The target is a DUF2019 domain-containing protein from Flavobacteriaceae, possibly a single domain of it. Its site is a mostly helical surface with adjoining loops, where a 94-residue minibinder docks through its third, fourth and fifth helices. Every structure and binding effect here is computed, and none is measured.

Target sequence: MTIKDIKIALEIFEEACIKHAEATEKGDYKTANKYYTKIVKVAKFLKEENAITNLKNYLSSPFVGVRLWAGYYWLTINEQEGIKVLKEIVNSPTIHSLTAETTLSEWKRGNLKIW

Starting binder: DVEELLEEIAALVASSEEAREIVDIVRKIIAAARKPDIDEDEIDRYLMKLKRRLFRVKSRGLLSAPSLSRAMRLVYEILRKVLGGDSELLAAFQ

Computed backbone of the complex, before any changes:
Amino acid sequence: MTIKDIKIALEIFEEACIKHAEATEKGDYKTANKYYTKIVKVAKFLKEENAITNLKNYLSSPFVGVRLWAGYYWLTINEQEGIKVLKEIVNSPTIHSLTAETTLSEWKRGNLKIW
Amino acid sequence: DVEELLEEIAALVASSEEAREIVDIVRKIIAAARKPDIDEDEIDRYLMKLKRRLFRVKSRGLLSAPSLSRAMRLVYEILRKVLGGDSELLAAFQ
Repeated sequence: MTIKDIKIALEIFEEACIKHAEATEKGDYKTANKYYTKIVKVAKFLKEENAITNLKNYLSSPFVGVRLWAGYYWLTINEQEGIKVLKEIVNSPTIHSLTAETTLSEWKRGNLKIW
Repeated sequence: DVEELLEEIAALVASSEEAREIVDIVRKIIAAARKPDIDEDEIDRYLMKLKRRLFRVKSRGLLSAPSLSRAMRLVYEILRKVLGGDSELLAAFQ
């Protein structure tokens, strides 16, 4: 696996996170599920390549969908940093605050199976 | 017990009409999940509707932030019971 393939996977991750969040805001569950599947697949690829740490710059993305998903996976890299990102989304006025709250609650209970 | 969890959810919403609507959506998900031929598209549709309804109820001030946190936890517990803890449908509720 090449550095070029990881870079492509990161771009797919970012786009899929943006599209997933947009679909969620519109209530377009079919499009949201399409991009959810894409996010999970590309994240598994990044994990297999030991490249989840390459999500670090996405933790400060201007796109809430990117921060949400990067923060979700970052819980497995650095719990405190992942929690910080997700807590900031919890405090936002968007529908994504619900997802961030649930993710944090389930993580703290040990119920969140990321891998 | 699912019925106890549904009653607890209803008690958290400051409008009996909105509480009934939320509970009705959860009951439809439960019914769909208990069918012998599960229609995942139907369940996904109702999960999105539930998420959007909960957000609207919070935005209208009918559900405080602590009560929303409790309601979401109760919804997740119900869904885990009926869909299984590792269900892709439950993960997509994210």

At the outset, binder helix 3 runs from target Tyr29 to the patch around Ile95 and Leu98. Helix 4 faces target Glu101, Thr102 and Glu106, and helix 5 meets target Tyr36. Each variant is built on and compared with the current lead, initially this design.

The first variant, p.Arg45Leu, replaces a helix 3 arginine that rests against target Tyr29. Put simply, the mutation is predicted to make the binder stick far less tightly. No reliable pose emerges, so contacts cannot explain the drop, though the position may need a polar side chain.

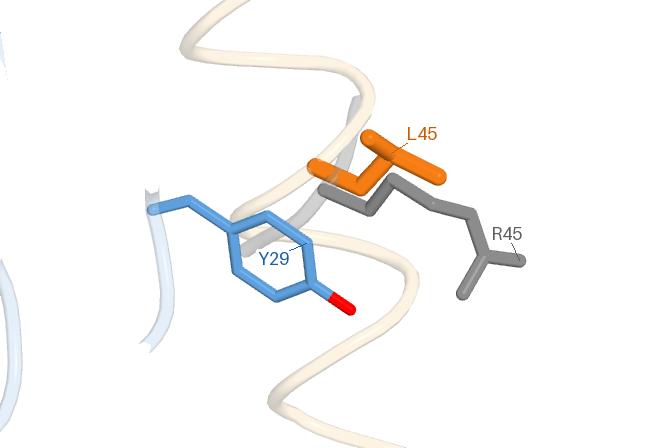
Binder p.Arg45Leu beside target Tyr29, with the old side chain gray, the new one orange and the target blue. Throughout, dashed lines are the polar contacts of just the one model drawn; the text follows the consensus of the predictions, so the two can differ.

Also in helix 3, p.Lys51Trp changes a lysine that touches target Ile95 and hydrogen-bonds to Thr99. This likely makes it a far looser binder than the current lead. The complex cannot be modelled with confidence; a bulky indole plausibly fails to fit where a slender chain delivers a hydrogen bond.

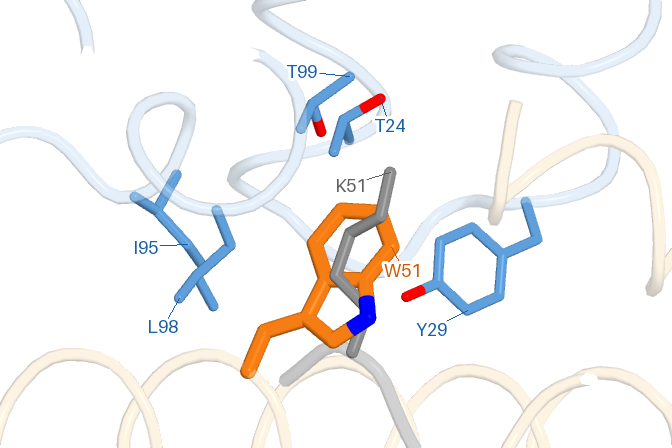
Binder p.Lys51Trp near target Tyr29, Ile95 and Thr99.

One turn along, p.Phe55Lys replaces a ring lying on target Pro93, Thr94, Ile95 and Leu98. Relative to the current lead, the variant is predicted to bind far worse. Its placement is uncertain, but a charged amine probably suits this largely nonpolar patch poorly.

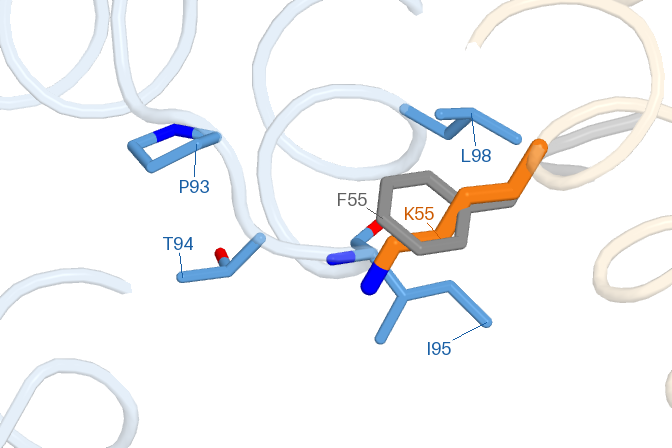
Binder p.Phe55Lys, laid onto the earlier pose, with target Pro93, Thr94, Ile95 and Leu98.

In p.Ala91His + p.Gln94Leu, the helix 5 alanine touches target Tyr36, while the terminal glutamine only grazes residues including target Thr99 and Thr103. With both mutations, the design likely ranks above the current lead as a binder, and it is carried forward. Binder His91 keeps the Tyr36 contact and hydrogen-bonds to target Asn33, and binder Leu94 settles against target Thr102. Together these seem to outweigh the loss of binder Phe55's contact with target Leu98 and binder Asp86's salt bridge to target Lys113.

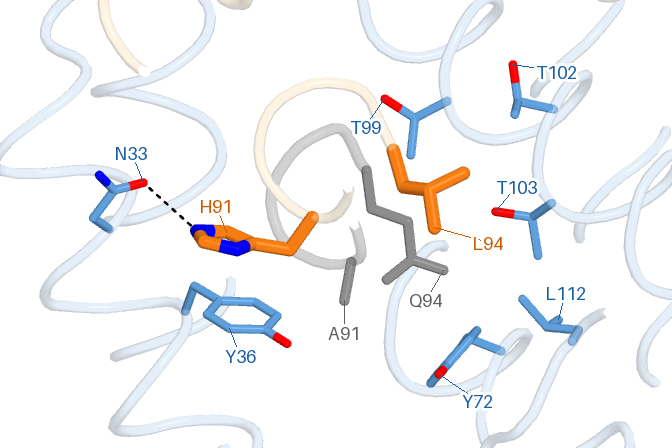
Binder p.Ala91His + p.Gln94Leu with target Asn33, Tyr36 and Thr102.

Next, p.His91Leu exchanges the histidine that now engages target Asn33 and Tyr36. The binder is predicted to stick less tightly. Leucine still touches Tyr36, and binder Ala92 gains contact there, but the bond to Asn33 is gone. This suggests that histidine's polar ring contributes more than bulk.

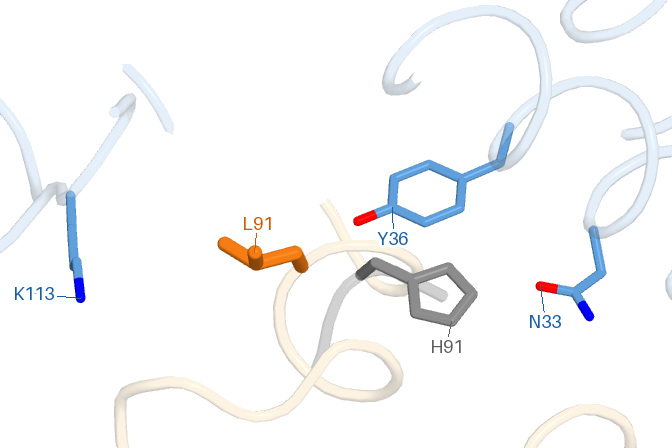
Binder p.His91Leu near target Asn33, Tyr36 and Lys113.

On helix 4, p.Met72Phe + p.Tyr76His alters a methionine against target Leu98 and a tyrosine against target Thr102 and Glu106. The pair is expected to give a looser binder than the current lead. Binder Phe72 reaches both Leu98 and Thr102, but His76 makes no lasting contact, and binder His91 loses its bond to target Asn33. The smaller ring at 76 may be responsible, although neither mutation is tested alone.

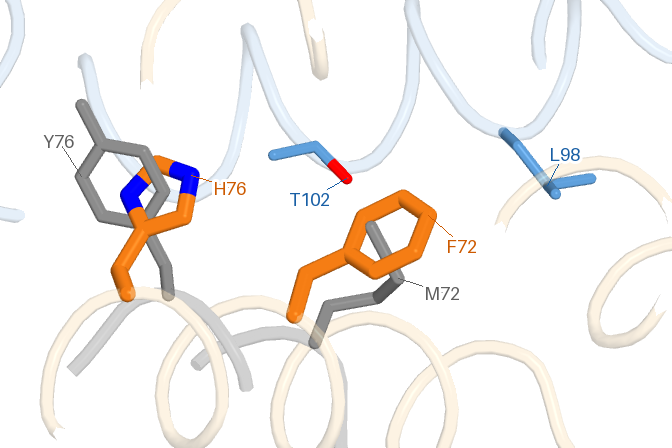
Binder p.Met72Phe + p.Tyr76His with target Leu98 and Thr102, the old binder laid onto the new pose.

The variant p.Arg45His + p.Arg52Ser replaces helix 3 arginines, the first touching target Tyr29 and the second target Gly27 and Ile95. Relative to the current lead, its predicted binding is worse. Binder His45 stays on Tyr29, whereas Ser52 scarcely reaches Ile95. Binder Asp41 and His91 lose their hydrogen bonds, and binder Arg80 leaves target Asn111. Serine may be too short, but the mutations' effects cannot be separated.

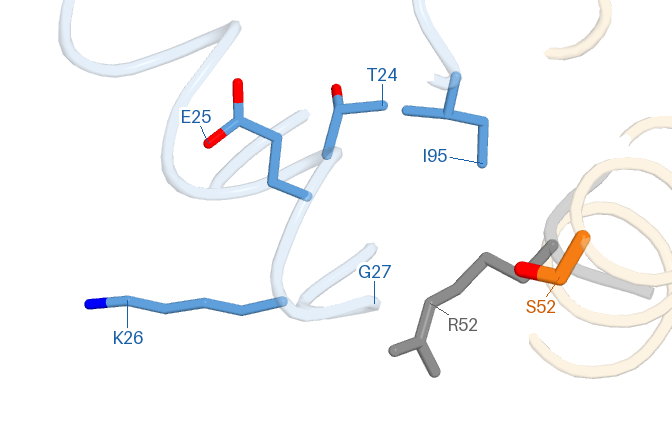
Binder p.Arg52Ser with target Thr24 through Gly27 and Ile95.

In the loop before helix 5, p.Asp86Glu lengthens an aspartate that just brushes target Lys113. With it, the design likely ranks alongside the current lead as a binder, and it is not kept. Glutamate does form a salt bridge with Lys113, but the cost of shedding water and ordering flexible side chains may cancel the gain.

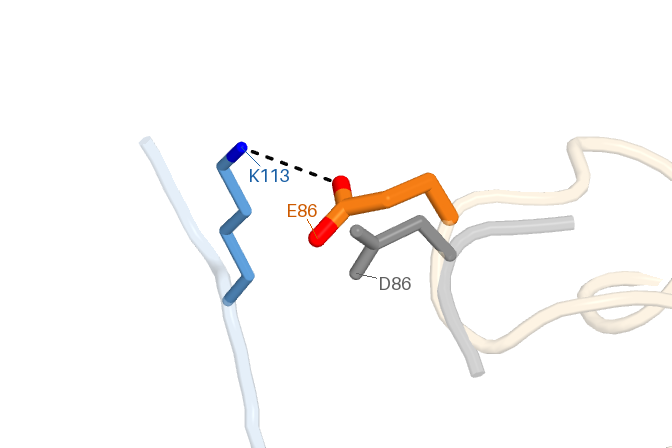
Binder p.Asp86Glu beside target Lys113.

The mutation p.Arg45Gln puts a neutral amide in place of the arginine on target Tyr29. In short, the binder is predicted to stick about as before, and arginine stays. Glutamine holds the same contact, suggesting that a positive charge is not essential here.

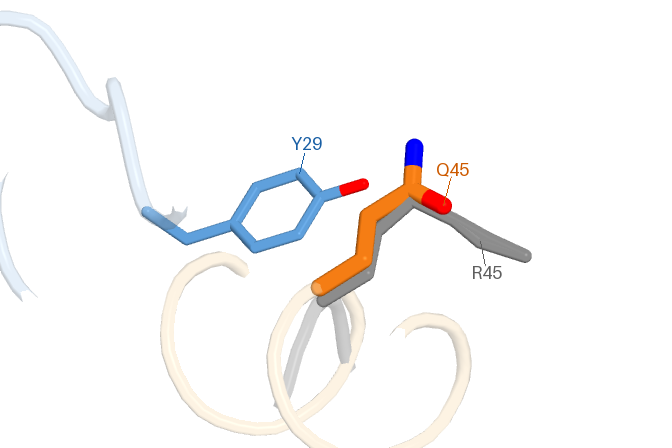
Binder p.Arg45Gln beside target Tyr29.

At the same contact with target Tyr29, p.Arg45Glu reverses the charge. This is expected to make the binder looser than the current lead. Glutamate still touches the ring, but binder Asp41 loses both its hydrogen bond and its packing there, while binder Asp86 regains its bridge to target Lys113. Since the similarly sized glutamine is tolerated, repulsion from binder Asp41 and Asp44 is a plausible cause.

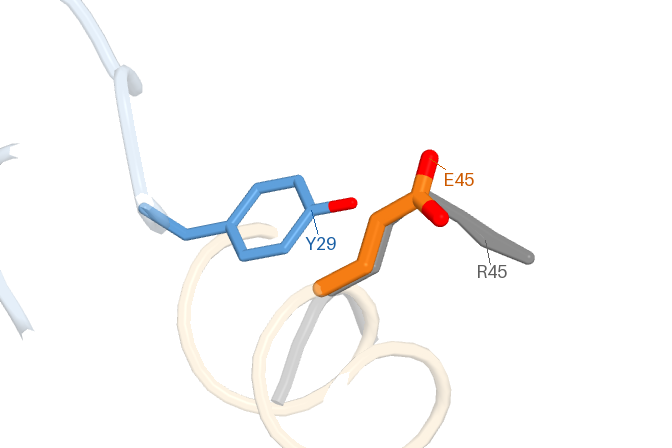
Binder p.Arg45Glu beside target Tyr29.

Back on helix 4, p.Met72Arg replaces the methionine lying against target Leu98. Relative to the current lead, the variant is predicted to bind better, and it takes over. Binder Arg72 packs against target Leu98 and Glu101, forms a salt bridge with Glu101, and hydrogen-bonds to Thr102 and the Leu98 backbone. Its stem apparently does methionine's job while its tip satisfies the polar groups nearby. Elsewhere, binder His91 gains hydrogen bonds to target Tyr36 and Tyr72. Binder Arg52 and Leu68 lose contact with target Ile95 and Leu98 respectively, and binder Ser69 no longer hydrogen-bonds to Glu101.

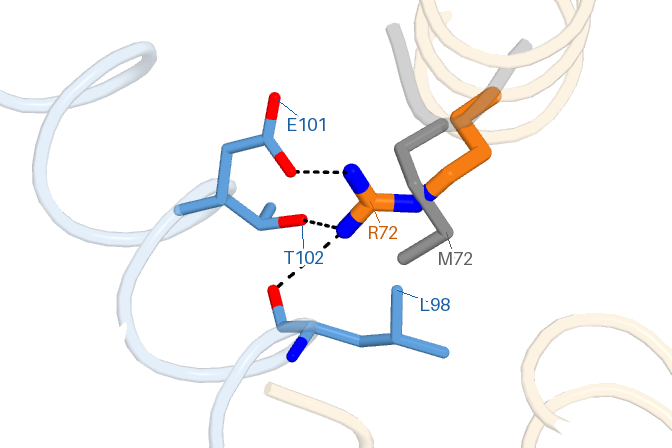
Binder p.Met72Arg with target Leu98, Glu101 and Thr102.

In p.Arg45Glu + p.Glu88Pro, the arginine rests on target Tyr29 and the helix 5 glutamate hydrogen-bonds to target Tyr36. With this pair, the design likely ranks below the current lead as a binder. Binder Glu45 keeps its contact, Pro88 hardly meets Tyr36, and binder His91 loses its bonds to target Tyr36 and Tyr72. A like-charge approach between binder Arg73 and target Arg109 also disappears. Because Glu45 is unfavorable alone, proline's share is unclear.

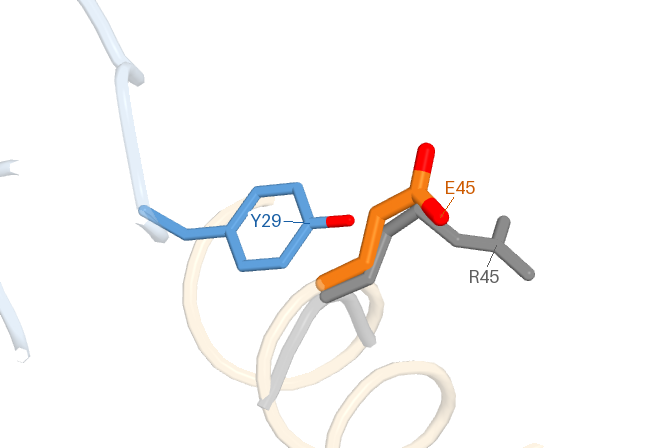
The p.Arg45Glu mutation of the paired variant, beside target Tyr29.

The variant p.Arg52His changes an arginine that touches target Gly27 and hydrogen-bonds to the Glu25 backbone. Put simply, it is predicted to stick more tightly, and it becomes the current lead. Binder His52 bonds to the backbone of target Thr24 and nestles against Glu25, Gly27 and Ile95. A compact polar ring seems to fill this spot better, even though binder His91 gives up its hydrogen bond to target Tyr36 and all contact with target Tyr72.

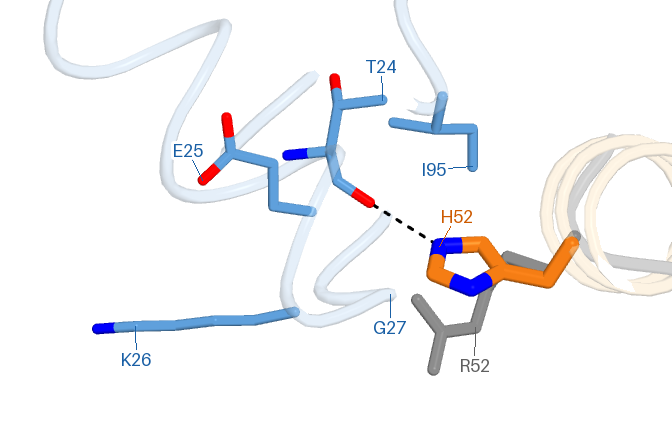
Binder p.Arg52His with target Thr24, Glu25, Gly27 and Ile95.

On helix 5, p.His91Trp enlarges a histidine that at this stage only leans on target Tyr36. The modelled binder is neither tighter nor looser, so histidine stays. Tryptophan merely skims Tyr36. The contacts do not explain the tie well, though this time there is no histidine hydrogen bond to lose.

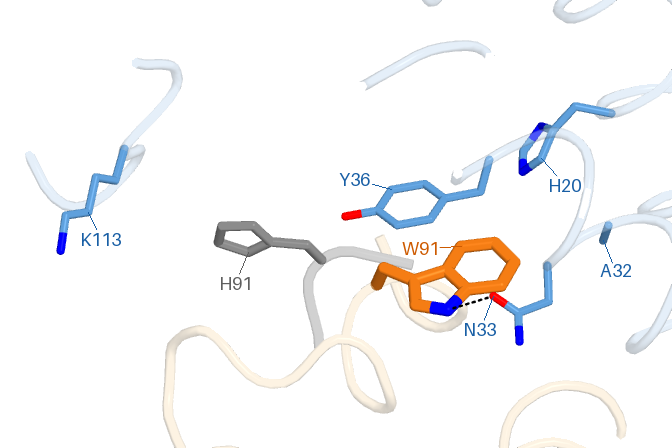
Binder p.His91Trp near target His20, Asn33 and Tyr36.

In p.Tyr76Phe + p.Arg80Thr, the helix 4 tyrosine covers target Thr102 and Glu106, while the arginine forms a salt bridge with Glu106 and touches target Asn111. Relative to the current lead, the pair is predicted to bind worse. Binder Phe76 preserves the ring's contacts, but Thr80 has no stable partner. The lost arginine is the likelier cause, although a role for the tyrosine hydroxyl is not excluded.

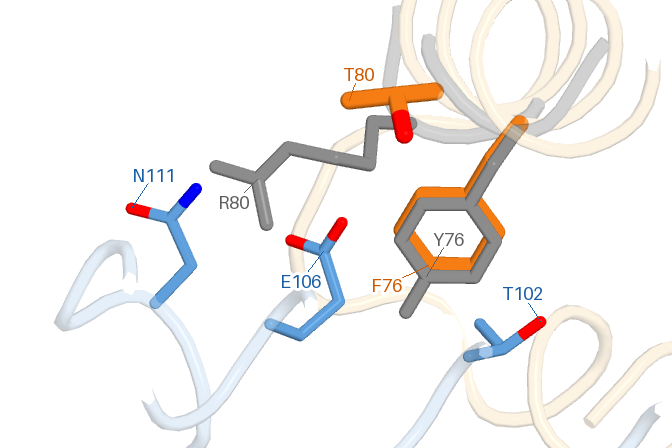
Binder p.Tyr76Phe + p.Arg80Thr with target Thr102, Glu106 and Asn111.

The variant p.Phe55Trp + p.Ala92Arg enlarges both the ring on target Pro93, Thr94 and Ile95 and the helix 5 alanine on target Tyr36. With these mutations, the design likely ranks above the current lead as a binder, and both are kept. Binder Trp55 extends the ring's reach to target Leu98, while Arg92 hydrogen-bonds to target Asn33 and lies along Asn33 and Tyr36. Binder Glu88 also packs against Tyr36, and binder His91 recovers its bonds to target Tyr36 and Tyr72. Fuller coverage of either patch could account for the gain.

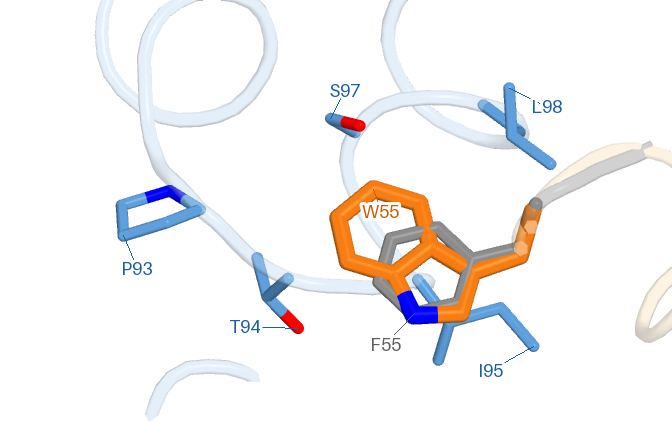
Binder p.Phe55Trp with target Pro93, Thr94, Ile95, Ser97 and Leu98.

In p.Val2Ala + p.Ile38Tyr, a helix 1 valine and a loop isoleucine change, neither having a persistent target contact. The binder is expected to stick much as before, and the pair is not adopted. Neither new residue engages the target, which probably explains the tie, although binder Glu77 loses a salt bridge to target Arg109.

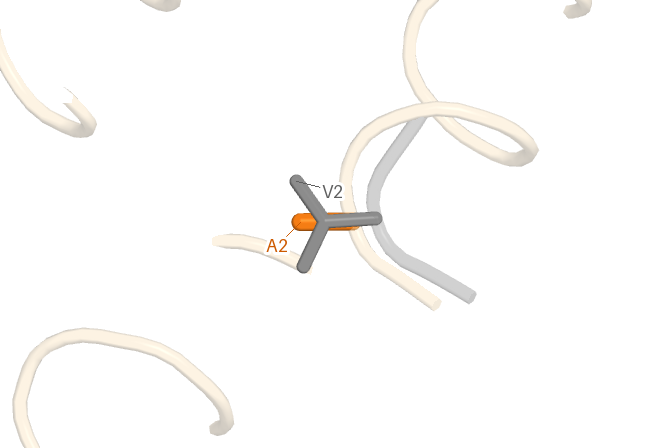
Binder p.Val2Ala, with no target residue close enough to draw.

The best design overall is p.Arg52His + p.Phe55Trp + p.Met72Arg + p.Ala91His + p.Ala92Arg + p.Gln94Leu. It is predicted to bind far better than the start, with a confidently modelled interface.

Final binder: DVEELLEEIAALVASSEEAREIVDIVRKIIAAARKPDIDEDEIDRYLMKLKHRLWRVKSRGLLSAPSLSRARRLVYEILRKVLGGDSELLHRFL

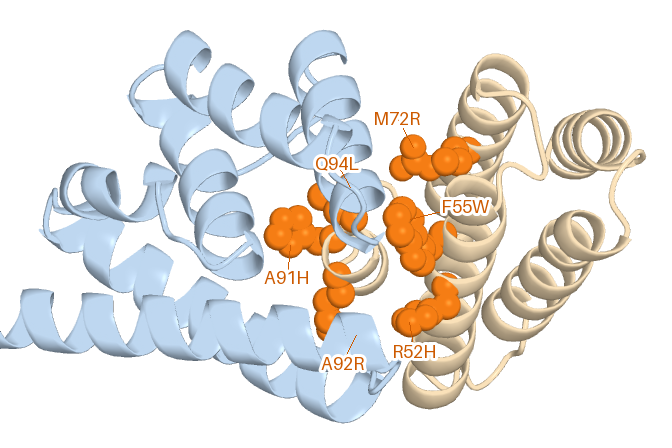
The whole final complex, with the target pale blue, the binder pale orange and side chains that differ from the start as orange spheres.

On binder helix 3, the predictions favor a large aromatic at 55 over target Pro93, Thr94, Ile95 and Leu98, lysine at 51 reaching target Thr99, and histidine at 52 against the target backbone around Thr24 and Gly27. Binder Asp41, Asp44 and Met48 surround target Tyr29, joined by arginine or glutamine at 45.

On helix 4, they favor arginines at 72 and 80 facing target Glu101 and Glu106, with tyrosine at 76 between them. Near the binder's end, they favor hydrogen-bonding side chains that also pack, His91 and Arg92, around target Asn33 and Tyr36, plus Leu94 on target Thr102. The evidence for binder Trp55, Tyr76, Arg80, Arg92 and Leu94 comes only from paired mutations.

The predictions argue against leucine or glutamate at binder position 45, tryptophan at 51, lysine at 55 and leucine at 91. More tentatively, they disfavor short side chains at 52 and 80. An added salt bridge from the loop at 86 and the tested changes away from the interface bring no predicted benefit.